# Nanobody mutations against a MoaD/ThiS family protein

The target is a MoaD/ThiS family protein from Hellea, possibly a single domain of it.

Target sequence: MITILFFGNLGDIFPTMEISLPPSVITIEDLTLWLSENMFISEKTLLKKGNRISINKNIITGNVSLKDGDEIAFMSPLSGG

Starting nanobody, numbered sequentially along the chain: QVQLQESGGGLVQAGESLRLSCAASGGTFTIAYMGWFRQAPGKEREFVASINSNGRTAYAMDFVKGRFTISRDNSKNTLYLQMNSLKPEDTAVYYCAAVVSSDSPGRRIYKGYWGQGTQVTVSS

All structures and effects on binding described here come from computational prediction, not from laboratory measurement.

## Candidate 1: A58L

The binder's A58 lies in CDR2, and its contacts are unknown because the starting design cannot be placed reliably on the target. For the A58L variant, predicted binding improves greatly, and it becomes the reference, the best design so far.

L58 rests against the target's I13 and F14. Leucine probably reaches a hydrophobic patch that alanine is too short to cover.

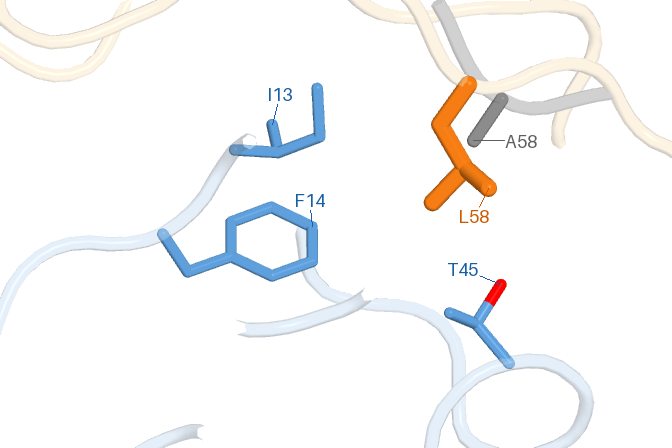
A58L beside target I13, F14 and T45, with the old side chain gray, the new one orange and target residues blue. Only one of the repeated predictions is pictured each time, with dashes for its possible hydrogen bonds; some don't hold up in repeat predictions, and the text doesn't count them.

## Candidate 2: S50H + K111R

S50 in CDR2 grazes the target's I13 and F14, while K111 in CDR3 grazes its M39. The pair is predicted to enhance binding, and both mutations enter the reference.

H50 packs against target I13, F14 and F40 and hydrogen-bonds to the F40 backbone, whereas R111 remains peripheral. Histidine's flat, polar ring is the likelier contributor, although the mutations are not tested separately.

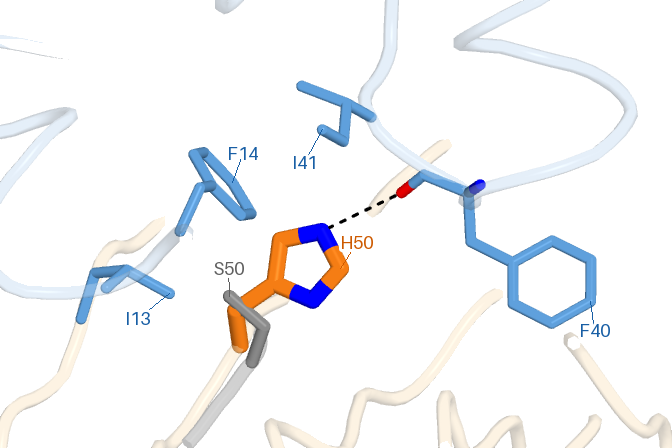
S50H with target I13, F14, F40 and I41.

## Candidate 3: H50S + Y110T

H50 holds the contacts just described, and Y110 in CDR3 lies against target P15, M17 and M39. Should the binder carry H50S + Y110T, its predicted affinity falls sharply, so the reference stays.

S50 only brushes target I13, T110 has no stable contact, and the binder's Y33 loses I13. Replacing two rings with small side chains probably leaves too much nonpolar surface uncovered.

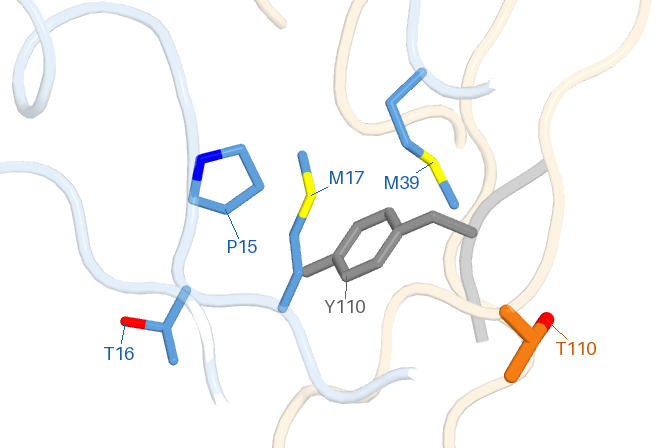
Y110T with target P15, T16, M17 and M39.

## Candidate 4: N52H + R56G

In CDR2, N52 hydrogen-bonds to the backbone of target D12, and R56 packs against D12 and forms a salt bridge with it. For this variant, binding probably deteriorates, and neither mutation is kept.

H52 rests on target I13, and G56 only skims D12 and I13. Glycine offers no side chain for packing and may loosen the loop, but either mutation could be responsible.

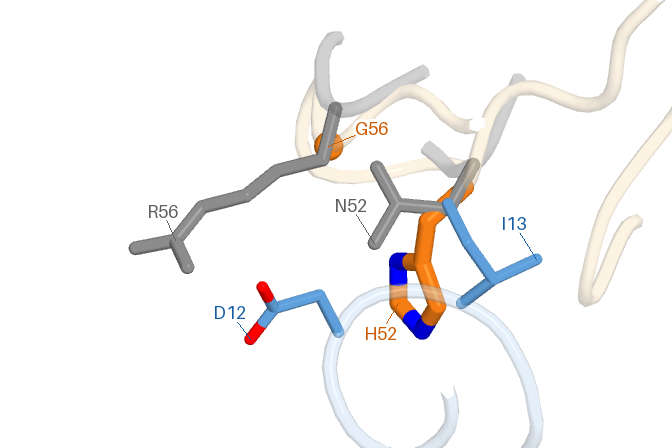
N52H + R56G with target D12 and I13.

## Candidate 5: L58V + G112F

L58 covers target I13 and F14, and G112 in CDR3 sits lightly against target N38, M39 and F40. Modelled binding is greatly diminished by this pair, which is discarded.

No reliable complex emerges, so new contacts cannot be read. Valine may lack leucine's reach, and phenylalanine may crowd a place that suits glycine.

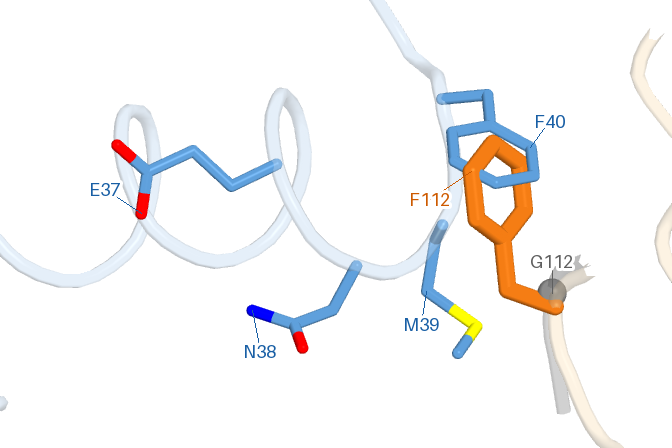
G112F, laid onto the earlier design's pose, with target E37, N38, M39 and F40.

## Candidate 6: A32F + N52Y

A32 in CDR1 just reaches target P15, and N52 bonds to the target's D12 backbone. With A32F + N52Y, the expected affinity drops steeply, and the reference stands.

The binder's placement becomes uncertain. One or both aromatic rings may be too large for the available space.

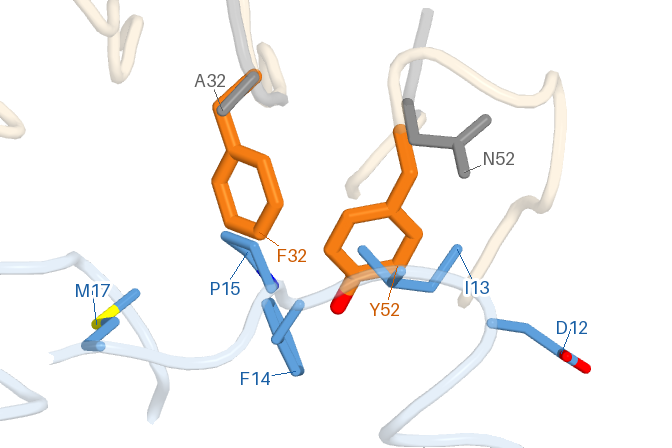
A32F + N52Y, laid onto the earlier design's pose, with target D12, I13, F14, P15 and M17.

## Candidate 7: R56S + G112D

R56 pairs with target D12, while G112 borders target N38, M39 and F40. For this variant, predicted binding deteriorates severely, and it is set aside.

There is no dependable pose to inspect. Aspartate at 112 may force bulk and charge against a largely nonpolar surface, though the effect of removing the arginine cannot be separated here.

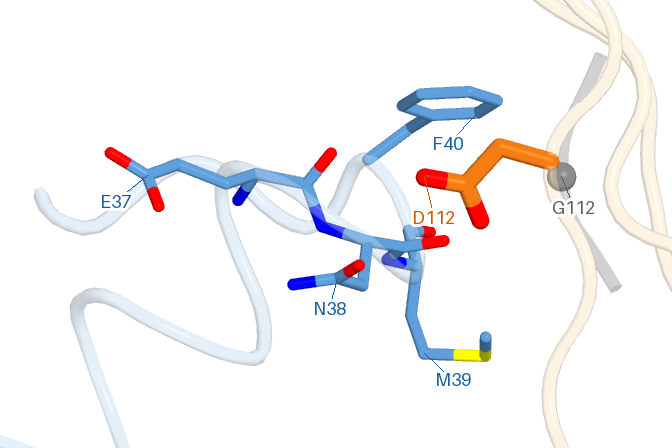
G112D, laid onto the earlier design's pose, with target E37, N38, M39 and F40.

## Candidate 8: N52D + Y113W

N52 bonds to the backbone of target D12, and Y113 in CDR3 grazes target F40. Computed binding is essentially unaffected by the pair, so the reference is retained.

D52 now packs on target I13, and W113 still only grazes F40. The binder's R108 gains packing on target T16 and M17 and a backbone-to-backbone hydrogen bond with E18. New contacts evidently need not add up to a predicted gain.

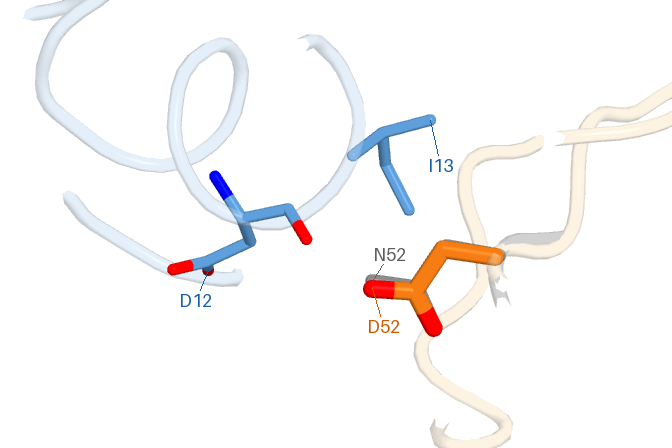
N52D with target D12 and I13.

## Candidate 9: H50S + Y110V

H50 engages target I13, F14 and F40, and Y110 spans target P15, M17 and M39. Should the binder carry these mutations, its modelled affinity falls a long way, and neither is adopted.

V110 keeps both methionines but misses P15, S50 has no lasting contact, and the binder's Y33 again leaves I13. Valine preserves more packing than threonine without rescuing the design. This points toward the shared H50S mutation, though both candidates also lose the tyrosine.

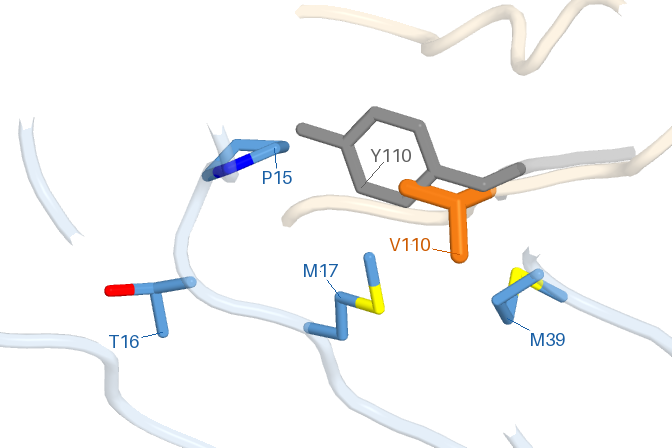
Y110V with target P15, T16, M17 and M39.

## Candidate 10: V99D

V99 in CDR3 nestles against target M39 and F40. For the V99D variant, binding probably deteriorates drastically, so valine stays.

This single mutation leaves the complex without a trustworthy pose. The likely cause is the cost of stripping water from a carboxylate to bury it against hydrophobic side chains.

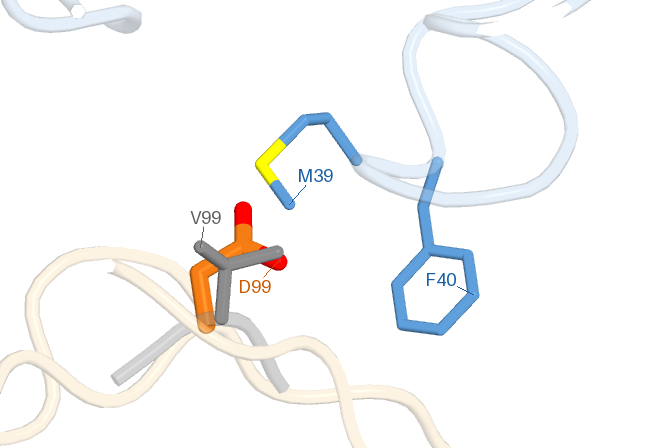
V99D, laid onto the earlier design's pose, with target M39 and F40.

## Candidate 11: L58F + V99L

L58 contacts target I13 and F14, and V99 contacts target M39 and F40. Predicted binding is strongly diminished by the two mutations, and the reference is unchanged.

F58 touches target I13 and T45 but no longer F14, L99 keeps only M39, and the binder's Y33 loses I13. Both replacements are hydrophobic but larger, which suggests that shape matters as well as chemistry.

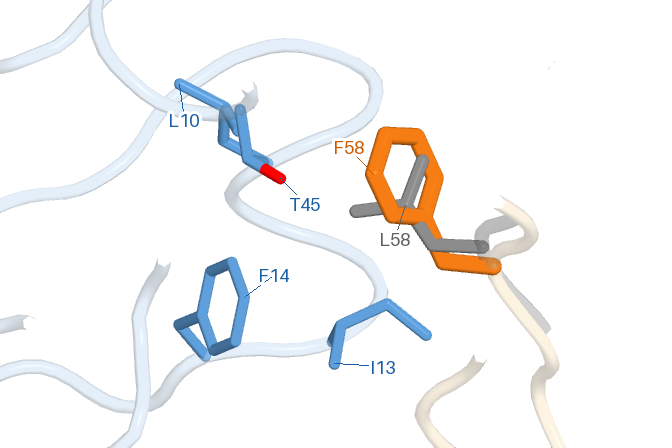
L58F with target L10, I13, F14 and T45.

## Candidate 12: Y113F

Y113 makes only glancing contact with target F40. Should the binder carry Y113F, its expected affinity holds about steady, and the mutation is not carried forward.

F113 touches F40 just as lightly. The hydroxyl appears dispensable, and the similar result with tryptophan suggests a tolerant position at the interface's edge.

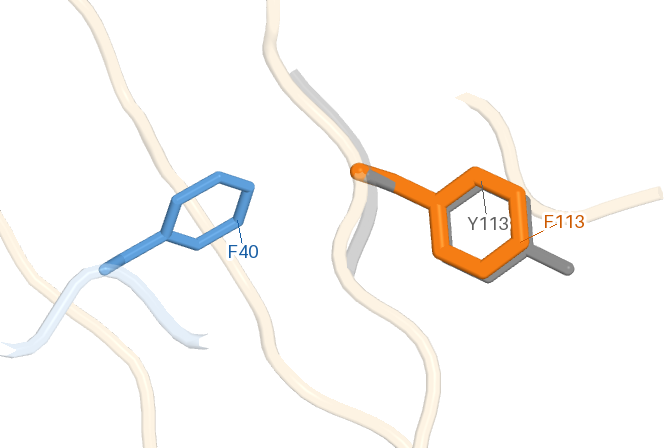
Y113F with target F40.

## Candidate 13: Y33F + L58F

Y33 in CDR1 packs against target I13, F14, P15 and M17 and hydrogen-bonds to the M39 backbone, while L58 shares I13 and F14. For this variant, computed binding deteriorates markedly, and both original residues stay.

No credible pose remains. Phenylalanine at 33 lacks the hydroxyl that probably anchors the ring, but L58F also appears in another poor candidate and could explain the loss.

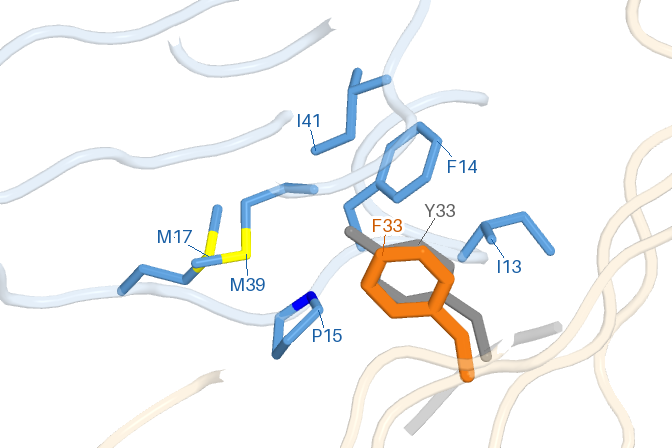
Y33F with target I13, F14, P15, M17, M39 and I41.

## Candidate 14: N52S + R56S

N52 and R56 both engage target D12, through a hydrogen bond to its backbone and a salt bridge, respectively. Binding is predicted to be enhanced by the two serines, and this candidate becomes the reference.

S52 packs on target I13 and S56 on D12, so neither earlier polar bond is essential. The binder's R108 gains packing on target T16 and E18 and a backbone-to-backbone hydrogen bond with E18. Compact serines may let the binder settle more closely, but candidate 8 gains similar R108 contacts without benefit, so contacts alone do not explain the result.

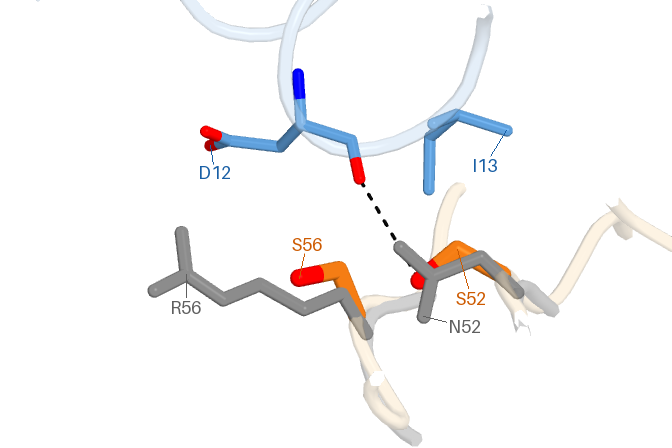
N52S + R56S with target D12 and I13.

## Candidate 15: L58A + R111S

L58 sits on target I13 and F14, and R111 brushes target M39. With L58A + R111S, predicted affinity falls heavily, and the reference holds.

A58 scarcely reaches I13, and S111 has no persistent contact. The binder's Y33 picks up target I41 and its T57 picks up D12 and I13, while S56 loses D12 and R108 loses T16 and the E18 backbone bond. The binder seems to shift without its leucine, consistent with candidate 1, although R111S may contribute.

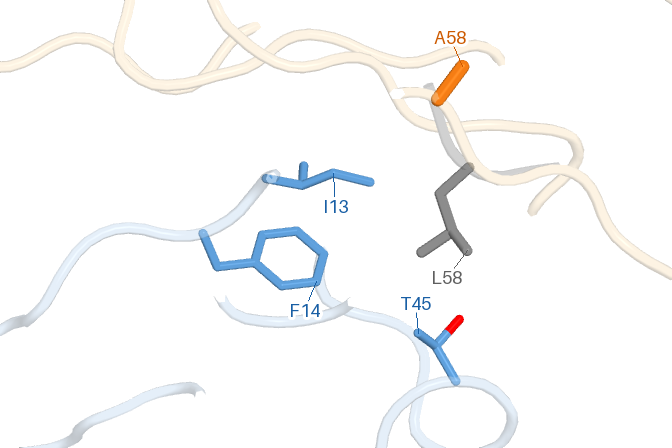
L58A with target I13, F14 and T45.

## Candidate 16: L58A + G112T

L58 packs on target I13 and F14, while G112 skirts target N38, M39 and F40. For this variant, binding probably deteriorates greatly, and it is dropped.

The complex has no well-defined pose. Every replacement of G112 coincides with this result, suggesting little room for a side chain. Each comes with a second mutation, however, and L58A could suffice here.

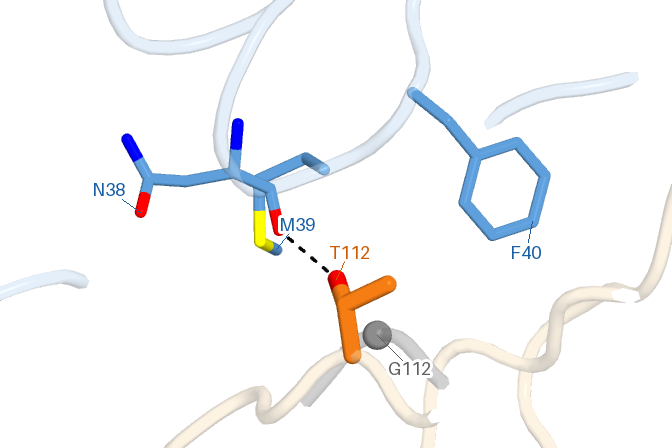
G112T with target N38, M39 and F40.

## Candidate 17: A97Y + R111K

A97 in CDR3 packs against target F40, and R111 lightly touches target M39. Modelled binding is diminished by this pair, so it is not kept.

Y97 still contacts F40, and K111 stays marginal. However, the binder's H50 and V99 both lose their packing on F40, and H50 loses its hydrogen bond. The large ring probably displaces its neighbors, though a cost from R111K cannot be excluded.

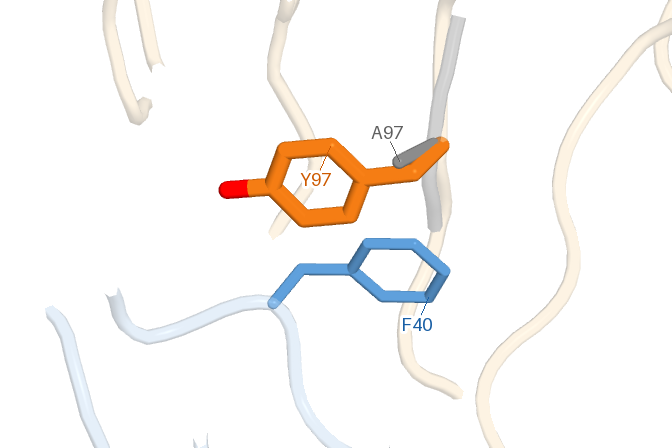
A97Y with target F40.

## The best design

Candidate 14 is the best overall, carrying S50H + N52S + R56S + A58L + K111R. Its predicted binding is far better than that of the starting design, and its interface is modelled with confidence.

Final sequence: QVQLQESGGGLVQAGESLRLSCAASGGTFTIAYMGWFRQAPGKEREFVAHISSNGSTLYAMDFVKGRFTISRDNSKNTLYLQMNSLKPEDTAVYYCAAVVSSDSPGRRIYRGYWGQGTQVTVSS

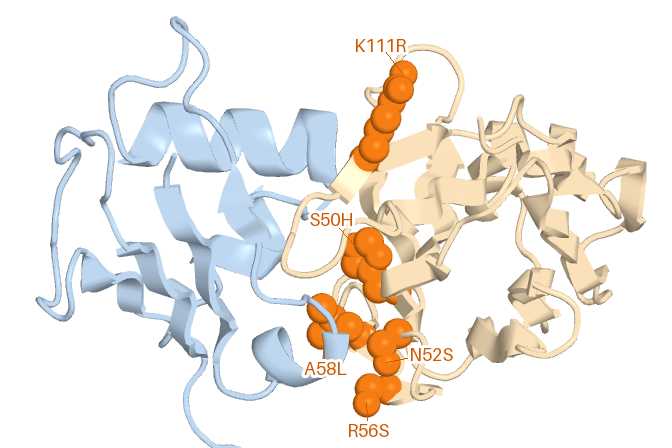
The final complex, with the target pale blue, the binder pale orange and side chains that differ from the start as orange spheres.

## What this target wants from a binder

The predictions favor close-fitting cover of two hydrophobic stretches of the target. On the first, I13, F14 and P15, they favor leucine at binder position 58, the best-supported choice, along with histidine at 50 and tyrosine at 33. Those two rings also hydrogen-bond to the backbone of the second stretch, M39 and F40.

Target F40 is surrounded by the binder's small A97 and V99 and its framework residues F37 and W114, while binder Y110 bridges target P15, M17 and M39. At the rim, the predictions favor serines at 52 and 56 together, and binder R108 meets target E18 through a backbone hydrogen bond and a salt bridge. Position 113 accepts each aromatic residue tried.

The predictions argue most directly against negative charge at 99. With less certainty, because the mutations come in pairs, they disfavor resizing L58, shrinking H50 or Y110, removing the Y33 hydroxyl, adding bulk at 32, 97 or 99, placing large rings at 52, and replacing G112.